Engineer: A tyrosine lies on a strand of our target, an SH3 domain-containing protein from Amycolatopsis, with charged and polar residues around it. The binder is a nanobody, numbered sequentially rather than by an antibody scheme.

The target sequence is: MRISKTLTAAALTLAAAAATISPALAAPALAPYRVTPWHDARVRQLPTTHSQQVDYVTADNGYDAYCWTHGENIEGNDIWVRQLGDTYKQGYVAAYYLKGGVTGGVGTQCG

The starting design is: DVQLQASGGGSVQAGGSLRLSCVASQNVSSFEAMGWYRQVPGSQRERVALILDDDIMYAGSVEGRFTISRDNAKNSIYLQMNNLKPEDSAVYYCRAVSSDQYWGQGTQVTVSS

This is the structural model for those sequences.
């Protein structure tokens, strides 16, 4: 790990790191929300059942969640939550499967 | 009403093997997901191995040591557990999921050093 001298903030990195941490598909920081599914569900790469499953969530377990977005309508709800699954991979879970209302209790829209 | 009967738990020394069995009261190919979870006191149930449709997923801690399999003729799934470690000690539950969700009763696995 190298620190860029062009950055004066504590723990900042140097010139090539001016692009620093790439925010596209960036690793999640601290999760502001915790969600609990009422039914097992797949964690998808995109907010649609037509995308690859990347993980799985188990009913009544808790998972770190970040934001919600619109996607494929599942049983009358088109909200999907960006969250972790059982093996800590990040993806989208249809909010239909989550306790806590239409957004699964997540108050922040993605993006 | 689906019933899942798990068996095969027991006590073994580290490095040993056990085979868990779970018999379903209906055709196991009718479930979207079937698998094995484990729980130690104070924790939520951890997924160990899952057959999701025809794909198999393992927890990283058991990959290469445990093998899940399905026998449709016997309406059963199995967990072959090799090279067991003390941290594998837990109550193991089988699970089946479709539109409804089912747990079997637990079977204790105890691995001594």
């Amino acid at each position: 790990m190298r620190i860029s001298k062009t950055l004066t903030a504590a723990a900042l990195t140097l010139a090539a790191a001016a692009a620093t941490i790439s925010p596209a598909l960036a690793a999640p920081a601290l999760a502001p929300y915790r969600v609990t599914p009422w039914h097992d569900a797949r964690v998808r790469q995109l907010p649609t059942t037509h995308s690859q499953q990347v993980d799985y969530v188990t009913a009544d377990n808790g998972y770190d969640a970040y934001c919600w977005t619109h996607g494929e309508n599942i049983e009358g709800n088109d909200i999907w939550v960006r969250q972790l699954g059982d093996t800590y991979k990040q993806g989208y879970v249809a909010a239909y499967y989550l306790k806590g209302g239409v957004t699964g209790g997540v108050g922040t829209q993605c993006g | 009403d689906v019933q899942l009967q798990a068996s095969g738990g027991g006590s073994v020394q580290a490095g040993g093997s056990l085979r868990l069995s779970c018999v379903a009261s209906q055709n196991v190919s009718s479930f979207e997901a079937m698998g094995w979870y484990r729980q130690v006191p104070g924790s939520q149930r951890e997924r160990v191995a899952l057959i999701l449709d025809d794909d198999i997923m393992y927890a990283g801690s058991v990959e290469g040591r445990f093998t899940i399999s399905r026998d449709n003729a016997k309406n059963s799934i199995y967990l072959q557990m090799n090279n067991l470690k003390p941290e594998d000690s837990a109550v193991y539950y089988c699970r089946a999921v479709s539109s409804d969700q089912y747990w079997g009763q637990g079977t204790q696995v105890t691995v001594s050093s």

Analyst: All structures and outcomes here come from comparing computed models, and none is measured. Each candidate is judged against the parent, the best design so far.

Engineer: Do D to M at position 53 and Q to Y at position 101 make the binder stick better?

Analyst: No, predicted binding is far worse. In the parent, D53 in CDR2 forms a salt bridge with target R42, while Q101 in CDR3 hydrogen-bonds to the backbone of target W38 and D40 and rests against H39. The candidate has no reliable pose. Losing the charge pair may matter, but neither mutation is isolated.

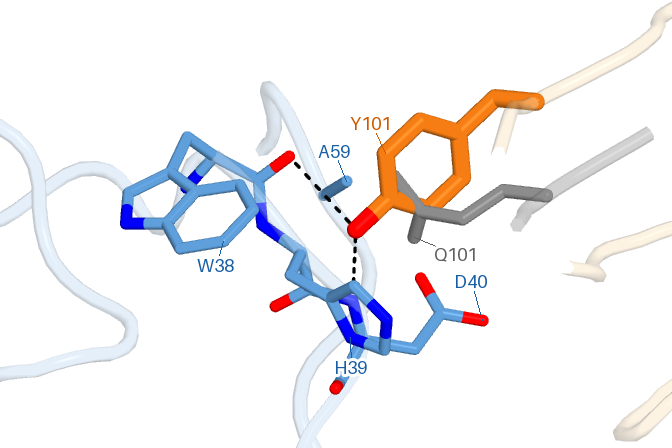
Q to Y at position 101 near target W38, H39, D40 and A59, with the old side chain gray, the new one orange and target residues blue. Only one of the repeated predictions is pictured each time, with dashes for its possible hydrogen bonds; only those that persist from model to model count as bonds in the text.

Engineer: How would L to F at position 50 change the interaction?

Analyst: It is predicted to weaken it. Both side chains lie against target Y56 from this CDR2 position, so the contacts don't explain the loss. A rigid ring may fit the space less well.

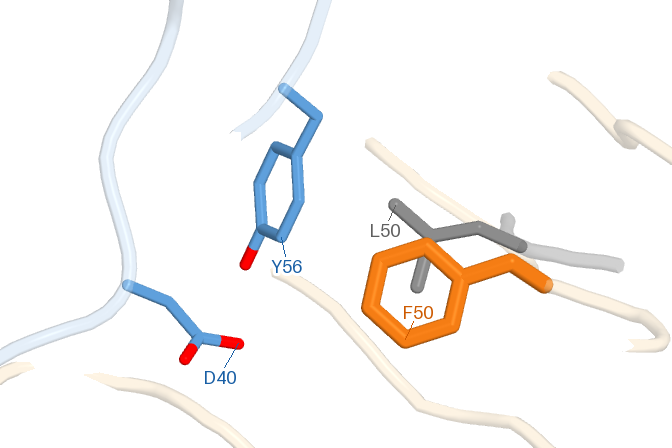
L to F at position 50, with target D40 and Y56.

Engineer: Can V to L at position 97 be regarded as beneficial?

Analyst: No, it is modelled as very detrimental. V97 in CDR3 sits against target D40, and with leucine the binder cannot be placed with confidence. Both residues are hydrophobic, which suggests a problem of size or shape.

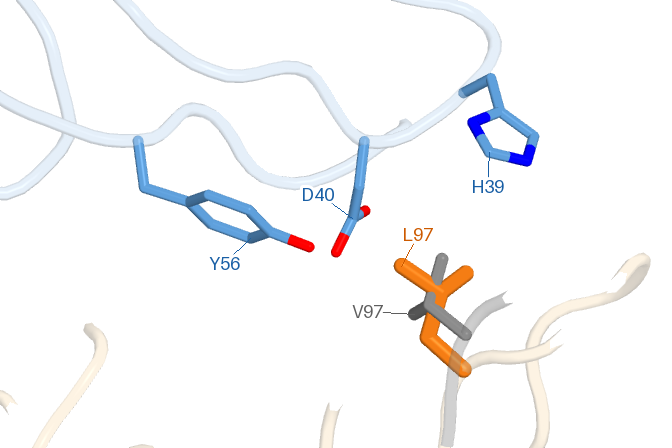
V to L at position 97, with target H39, D40 and Y56.

Engineer: Does S to K at position 99 improve binding?

Analyst: No, predicted binding stays roughly where it was, and serine is kept. Either residue at this CDR3 position hydrogen-bonds to target H39 through its backbone, which probably explains why the side chain matters little.

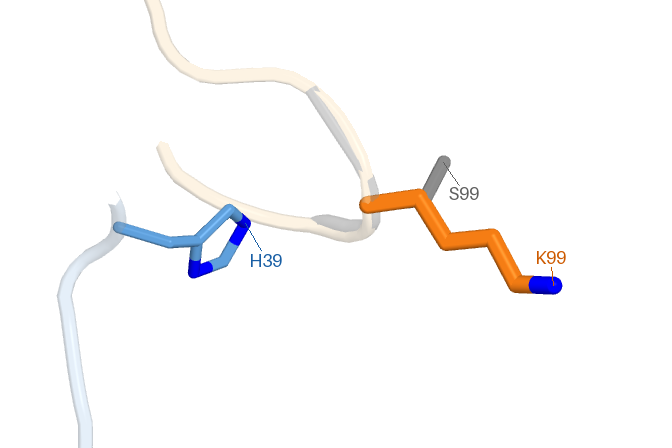
S to K at position 99, beside target H39.

Engineer: What would D to V at both positions 53 and 55 do to the interaction?

Analyst: They are expected to weaken it greatly. Binder D53 pairs with target R42, while its CDR2 neighbour D55 has no lasting contact. With the valines, no dependable pose emerges. Valine cannot form the salt bridge, though the effects of the two mutations can't be separated.

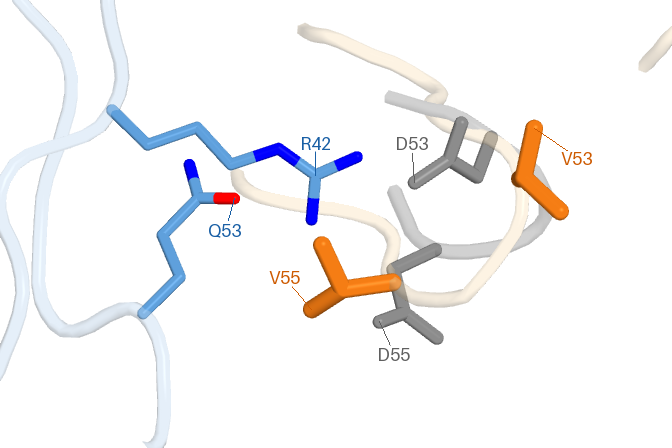
D to V at positions 53 and 55, with target R42 and Q53.

Engineer: Are M to V at position 34 and L to M at position 50 beneficial for engaging the target?

Analyst: Yes, the pair is predicted to be beneficial, and this candidate becomes the parent. Position 34 in CDR1 has no persistent target contact before or after. M50 keeps leucine's contact with target Y56, while binder L52 loses touch with target Q53. Flexible methionine may settle better against the ring, but V34 could also act indirectly.

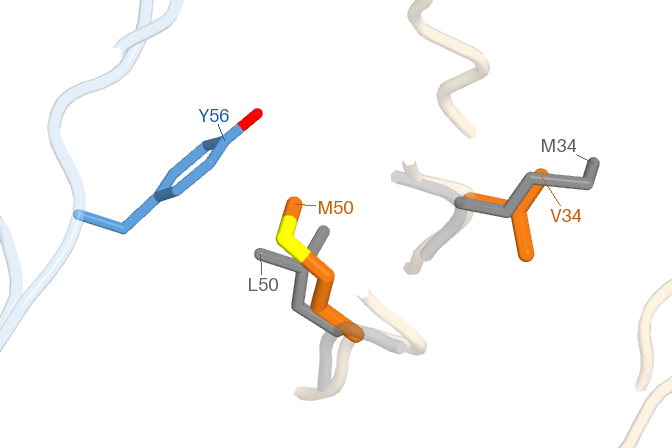
L to M at position 50 and M to V at position 34, with target Y56.

Engineer: Do V to K at position 97 and Q to Y at position 101 tighten binding?

Analyst: No, computed binding is far worse. The parent's V97 touches target D40, and its Q101 bonds to the target backbone at W38 and D40. The candidate's placement is uncertain. Lysine might seem a good partner for aspartate, but the added bulk may crowd CDR3.

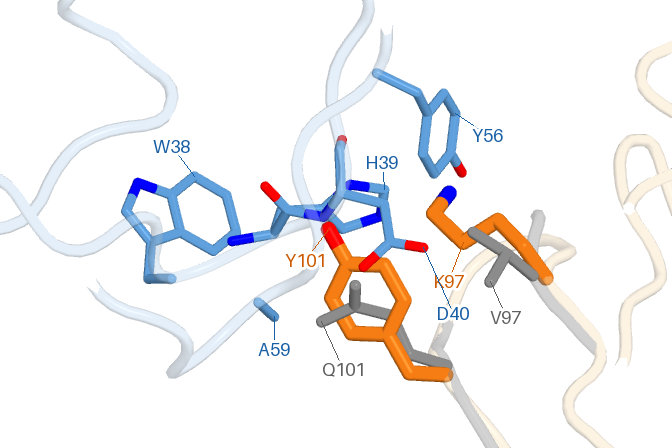
Q to Y at position 101 and V to K at position 97, overlaid on the parent's pose, with target W38, H39, D40, Y56 and A59.

Engineer: How would R to E at position 95 affect the interaction?

Analyst: It would weaken it sharply, by prediction. R95 in CDR3 forms a salt bridge with target D40, and the glutamate version finds no convincing pose. Reversing the charge probably turns attraction into repulsion.

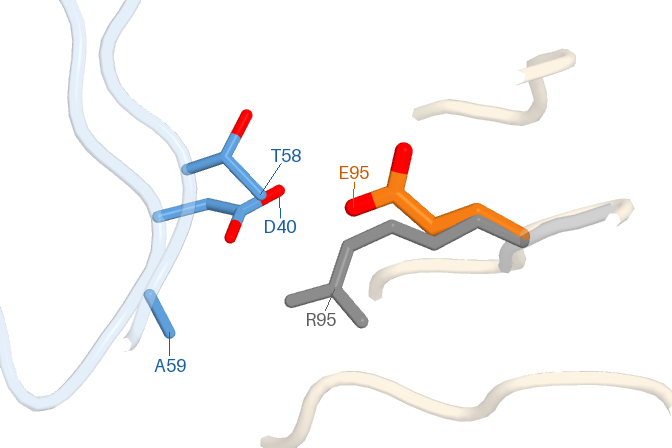
R to E at position 95, overlaid on the parent's pose, with target D40, T58 and A59.

Engineer: Can L to Y at position 52 with M to H at position 57 be considered helpful?

Analyst: No, the pair is predicted to be very harmful. In CDR2, L52 lies against target R42 and Y56, while M57 only grazes target Q53. No trustworthy pose remains. Position 52 is more closely engaged, so its larger ring is the likelier cause, but that is an inference.

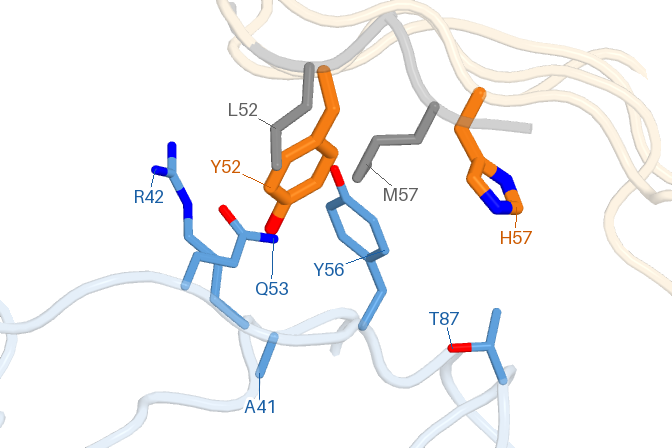
L to Y at position 52 and M to H at position 57, with target A41, R42, Q53, Y56 and T87.

Engineer: Does Q to F at position 101 make the binder stick better?

Analyst: Yes, it improves predicted binding, and it joins V34 and M50 in the parent. Glutamine's bonds to the target backbone and its contact with H39 give way to a ring resting on target D40, A41 and Y56. The binder also shifts. Its E32 in CDR1 gains hydrogen bonds to target Q53 and Y56 and leans on Q53. In the framework, Y37 leaves target T58, and R47 loses its salt bridge with target D55. The new packing and bonds around the target tyrosine apparently outweigh those losses.

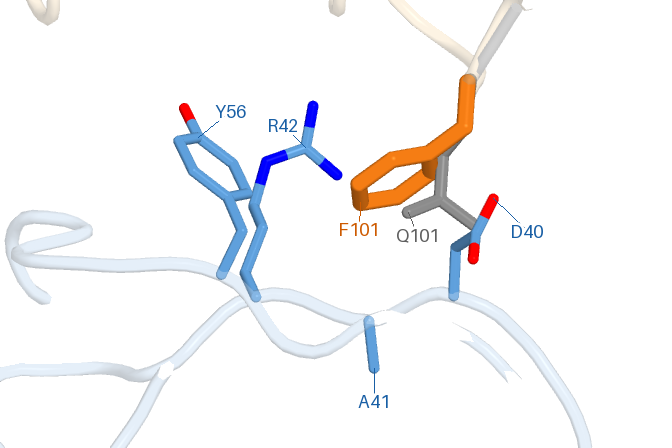
Q to F at position 101, the old binder overlaid on the new pose, with target D40, A41, R42 and Y56.

Engineer: How would D to K at position 55 and F to V at position 101 change things?

Analyst: They would greatly weaken the modelled interaction. In the shifted parent, binder D55 pairs with target K89, and F101 meets target D40, A41 and Y56. The candidate cannot be placed reliably. Lysine may repel K89, and valine may be too short to replace the ring.

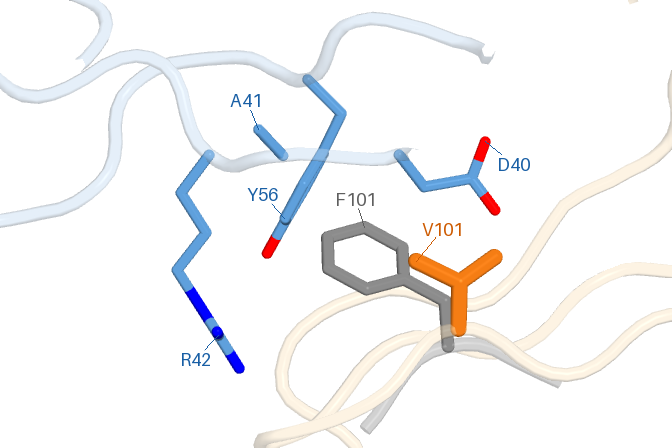
F to V at position 101, overlaid on the parent's pose, with target D40, A41, R42 and Y56.

Engineer: Is V to M at position 97 beneficial?

Analyst: No, it is predicted to be strongly detrimental. Binder V97 now sits against target Y56, and methionine leaves the pose unresolved. As with leucine earlier, the position seems to lack room for a longer side chain.

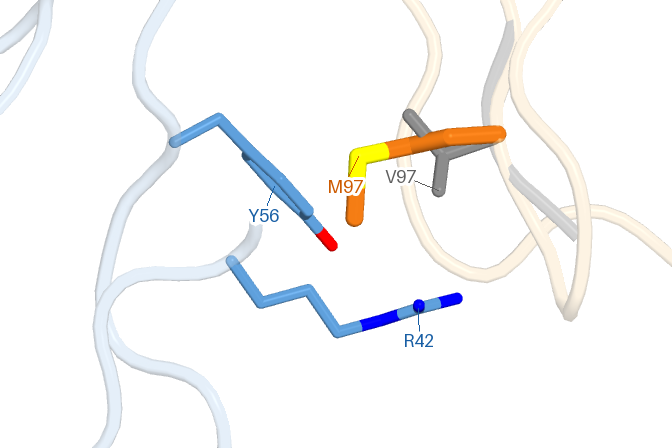
V to M at position 97, overlaid on the parent's pose, with target R42 and Y56.

Engineer: Do E to Q at position 32 and F to N at position 101 give a better hold on the target?

Analyst: No, expected binding is much worse. Binder E32 forms a salt bridge with target R42 and hydrogen-bonds to Q53 and Y56, while binder F101 also meets Y56. The candidate has no credible pose. One mutation removes a charge and the other an aromatic surface, and either could be responsible.

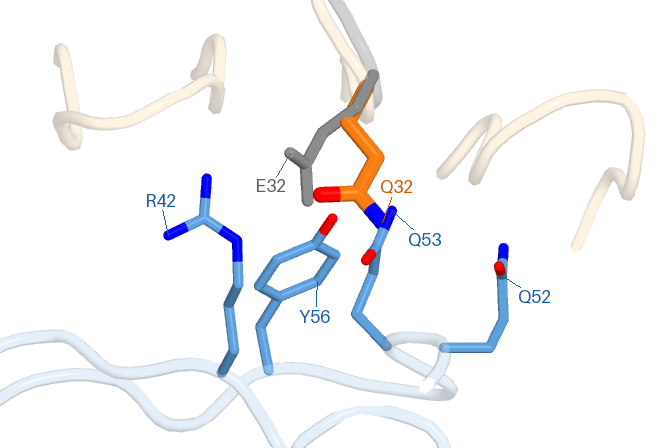
E to Q at position 32, overlaid on the parent's pose, with target R42, Q52, Q53 and Y56.

Engineer: How would E to H at position 32 alter the interaction?

Analyst: It is predicted to weaken it severely, leaving no settled pose. Here the mutation at E32 stands alone. Histidine is mostly neutral and differently shaped, so it probably cannot pair with target R42 while bonding to Q53 and Y56 as glutamate does.

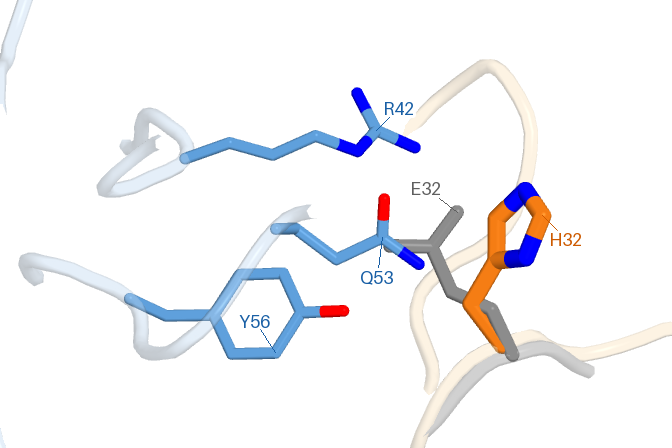
E to H at position 32, overlaid on the parent's pose, with target R42, Q53 and Y56.

Engineer: Can M to V at position 50 with F to I at position 101 be regarded as beneficial?

Analyst: No, the computed effect is very detrimental. Binder M50 touches target Y56 and T87, and F101 covers target D40, A41 and Y56. The candidate's pose is doubtful. Both replacements are hydrophobic but branch near the backbone, so reach and shape may matter at one or both positions.

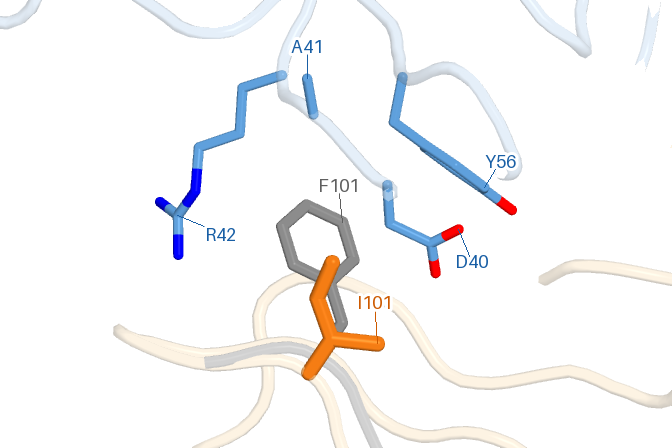
F to I at position 101, with target D40, A41, R42 and Y56.

Engineer: Does D to G at position 53 help the binder stick?

Analyst: No, predicted binding is about the same, and aspartate stays. Binder D53 hydrogen-bonds to target Q52, whereas glycine makes no lasting contact. That bond seems dispensable. In this parent D53 no longer pairs with target R42, which may be why it can be replaced here.

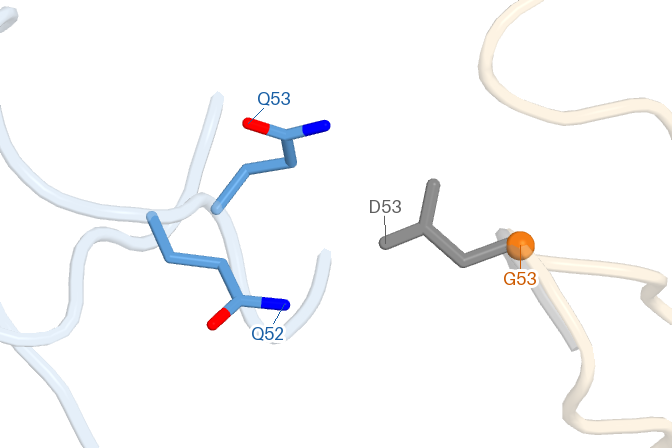
D to G at position 53, with target Q52 and Q53.

Engineer: What would M to L at position 50 and F to D at position 101 do?

Analyst: They are expected to weaken binding greatly. The parent's M50 and F101 both lie against target Y56, and the candidate gives no dependable pose. Leucine is tolerated in the starting design, so suspicion falls on aspartate, which removes the ring and brings negative charge near target D40.

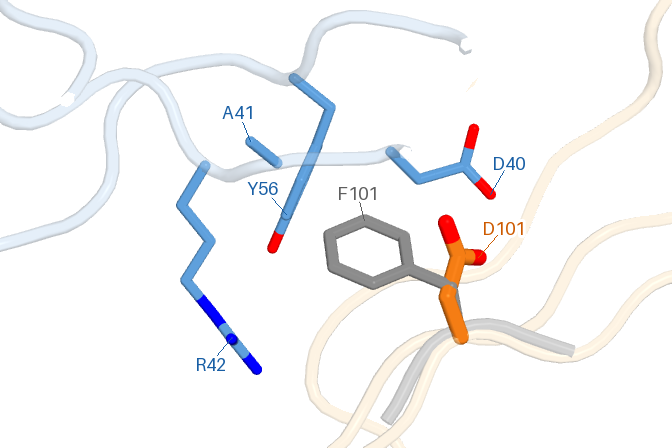
F to D at position 101, overlaid on the parent's pose, with target D40, A41, R42 and Y56.

Engineer: Are S to Q at position 98 and F to P at position 101 good for engagement?

Analyst: No, they are modelled as highly detrimental. The backbone of binder S98 hydrogen-bonds to target R42, and F101 rests on target D40, A41 and Y56. No clear pose survives. Proline removes the ring and may distort CDR3, although glutamine's share is unknown.

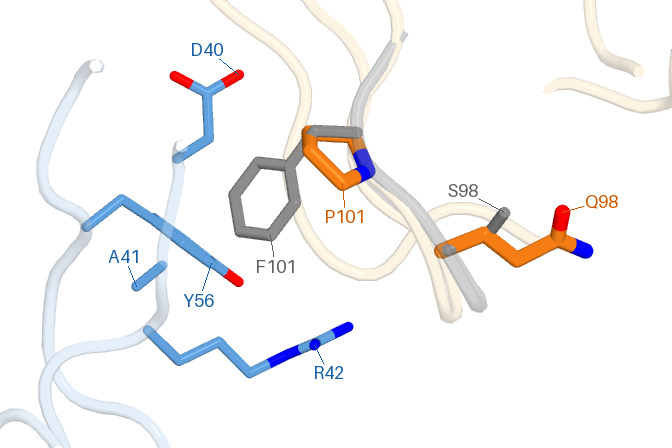
F to P at position 101 and S to Q at position 98, overlaid on the parent's pose, with target D40, A41, R42 and Y56.

Engineer: Does F to G at position 101 improve binding?

Analyst: No, predicted binding is far worse. Glycine keeps none of the ring's contacts with target D40, A41 and Y56, and the binder moves. Its Y37 returns to target T58 and its R47 to target D55, while its E32 loses the hydrogen bonds to target Q53 and Y56. This reversal suggests that phenylalanine holds the binder in the shifted pose.

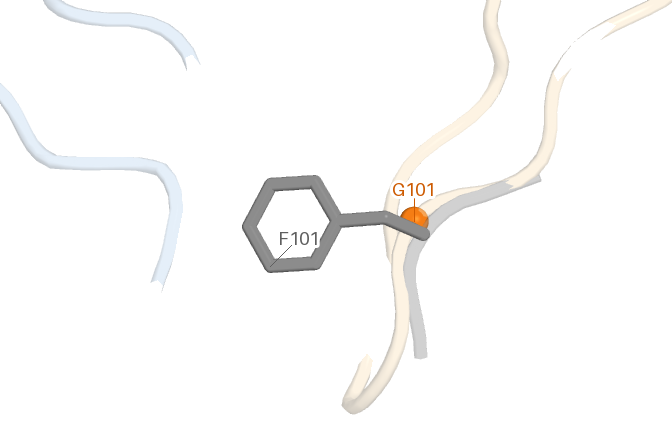
F to G at position 101, the old binder overlaid on the new pose, with no target residue drawn.

Engineer: Which design is best overall?

Analyst: The one carrying M to V at position 34, L to M at position 50 and Q to F at position 101. Its predicted binding is far better than the starting design's, and its interface is modelled with confidence.

Its sequence is: DVQLQASGGGSVQAGGSLRLSCVASQNVSSFEAVGWYRQVPGSQRERVAMILDDDIMYAGSVEGRFTISRDNAKNSIYLQMNNLKPEDSAVYYCRAVSSDFYWGQGTQVTVSS

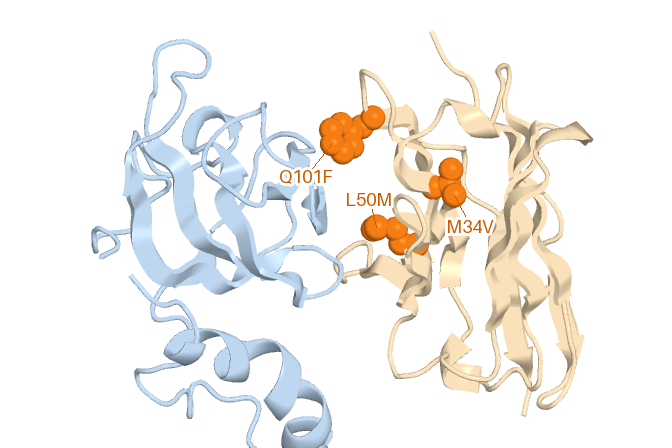
The whole final complex, with the target pale blue, the binder pale orange and side chains that differ from the start as orange spheres.

Engineer: What does this target want from a binder?

Analyst: The predictions favor surrounding target Y56 with well-fitting hydrophobic side chains: phenylalanine at 101, compact valine at 97, leucine at 52 and methionine at 50, whose benefit is seen only together with V34. They also favor glutamate at 32, which links target R42, Q53 and Y56. Single mutations give good support for binder E32, V97 and F101, and for R95 facing target D40 in the earlier pose. Binder D55 suits target K89, though the evidence comes only from paired mutations.

They disfavor longer side chains at 97, phenylalanine at 50, an acid at 95, and losing the charge at 32 or the ring at 101. Lysine at 99 and glycine at 53 make little predicted difference in their respective parents, so those positions look the most open to variation.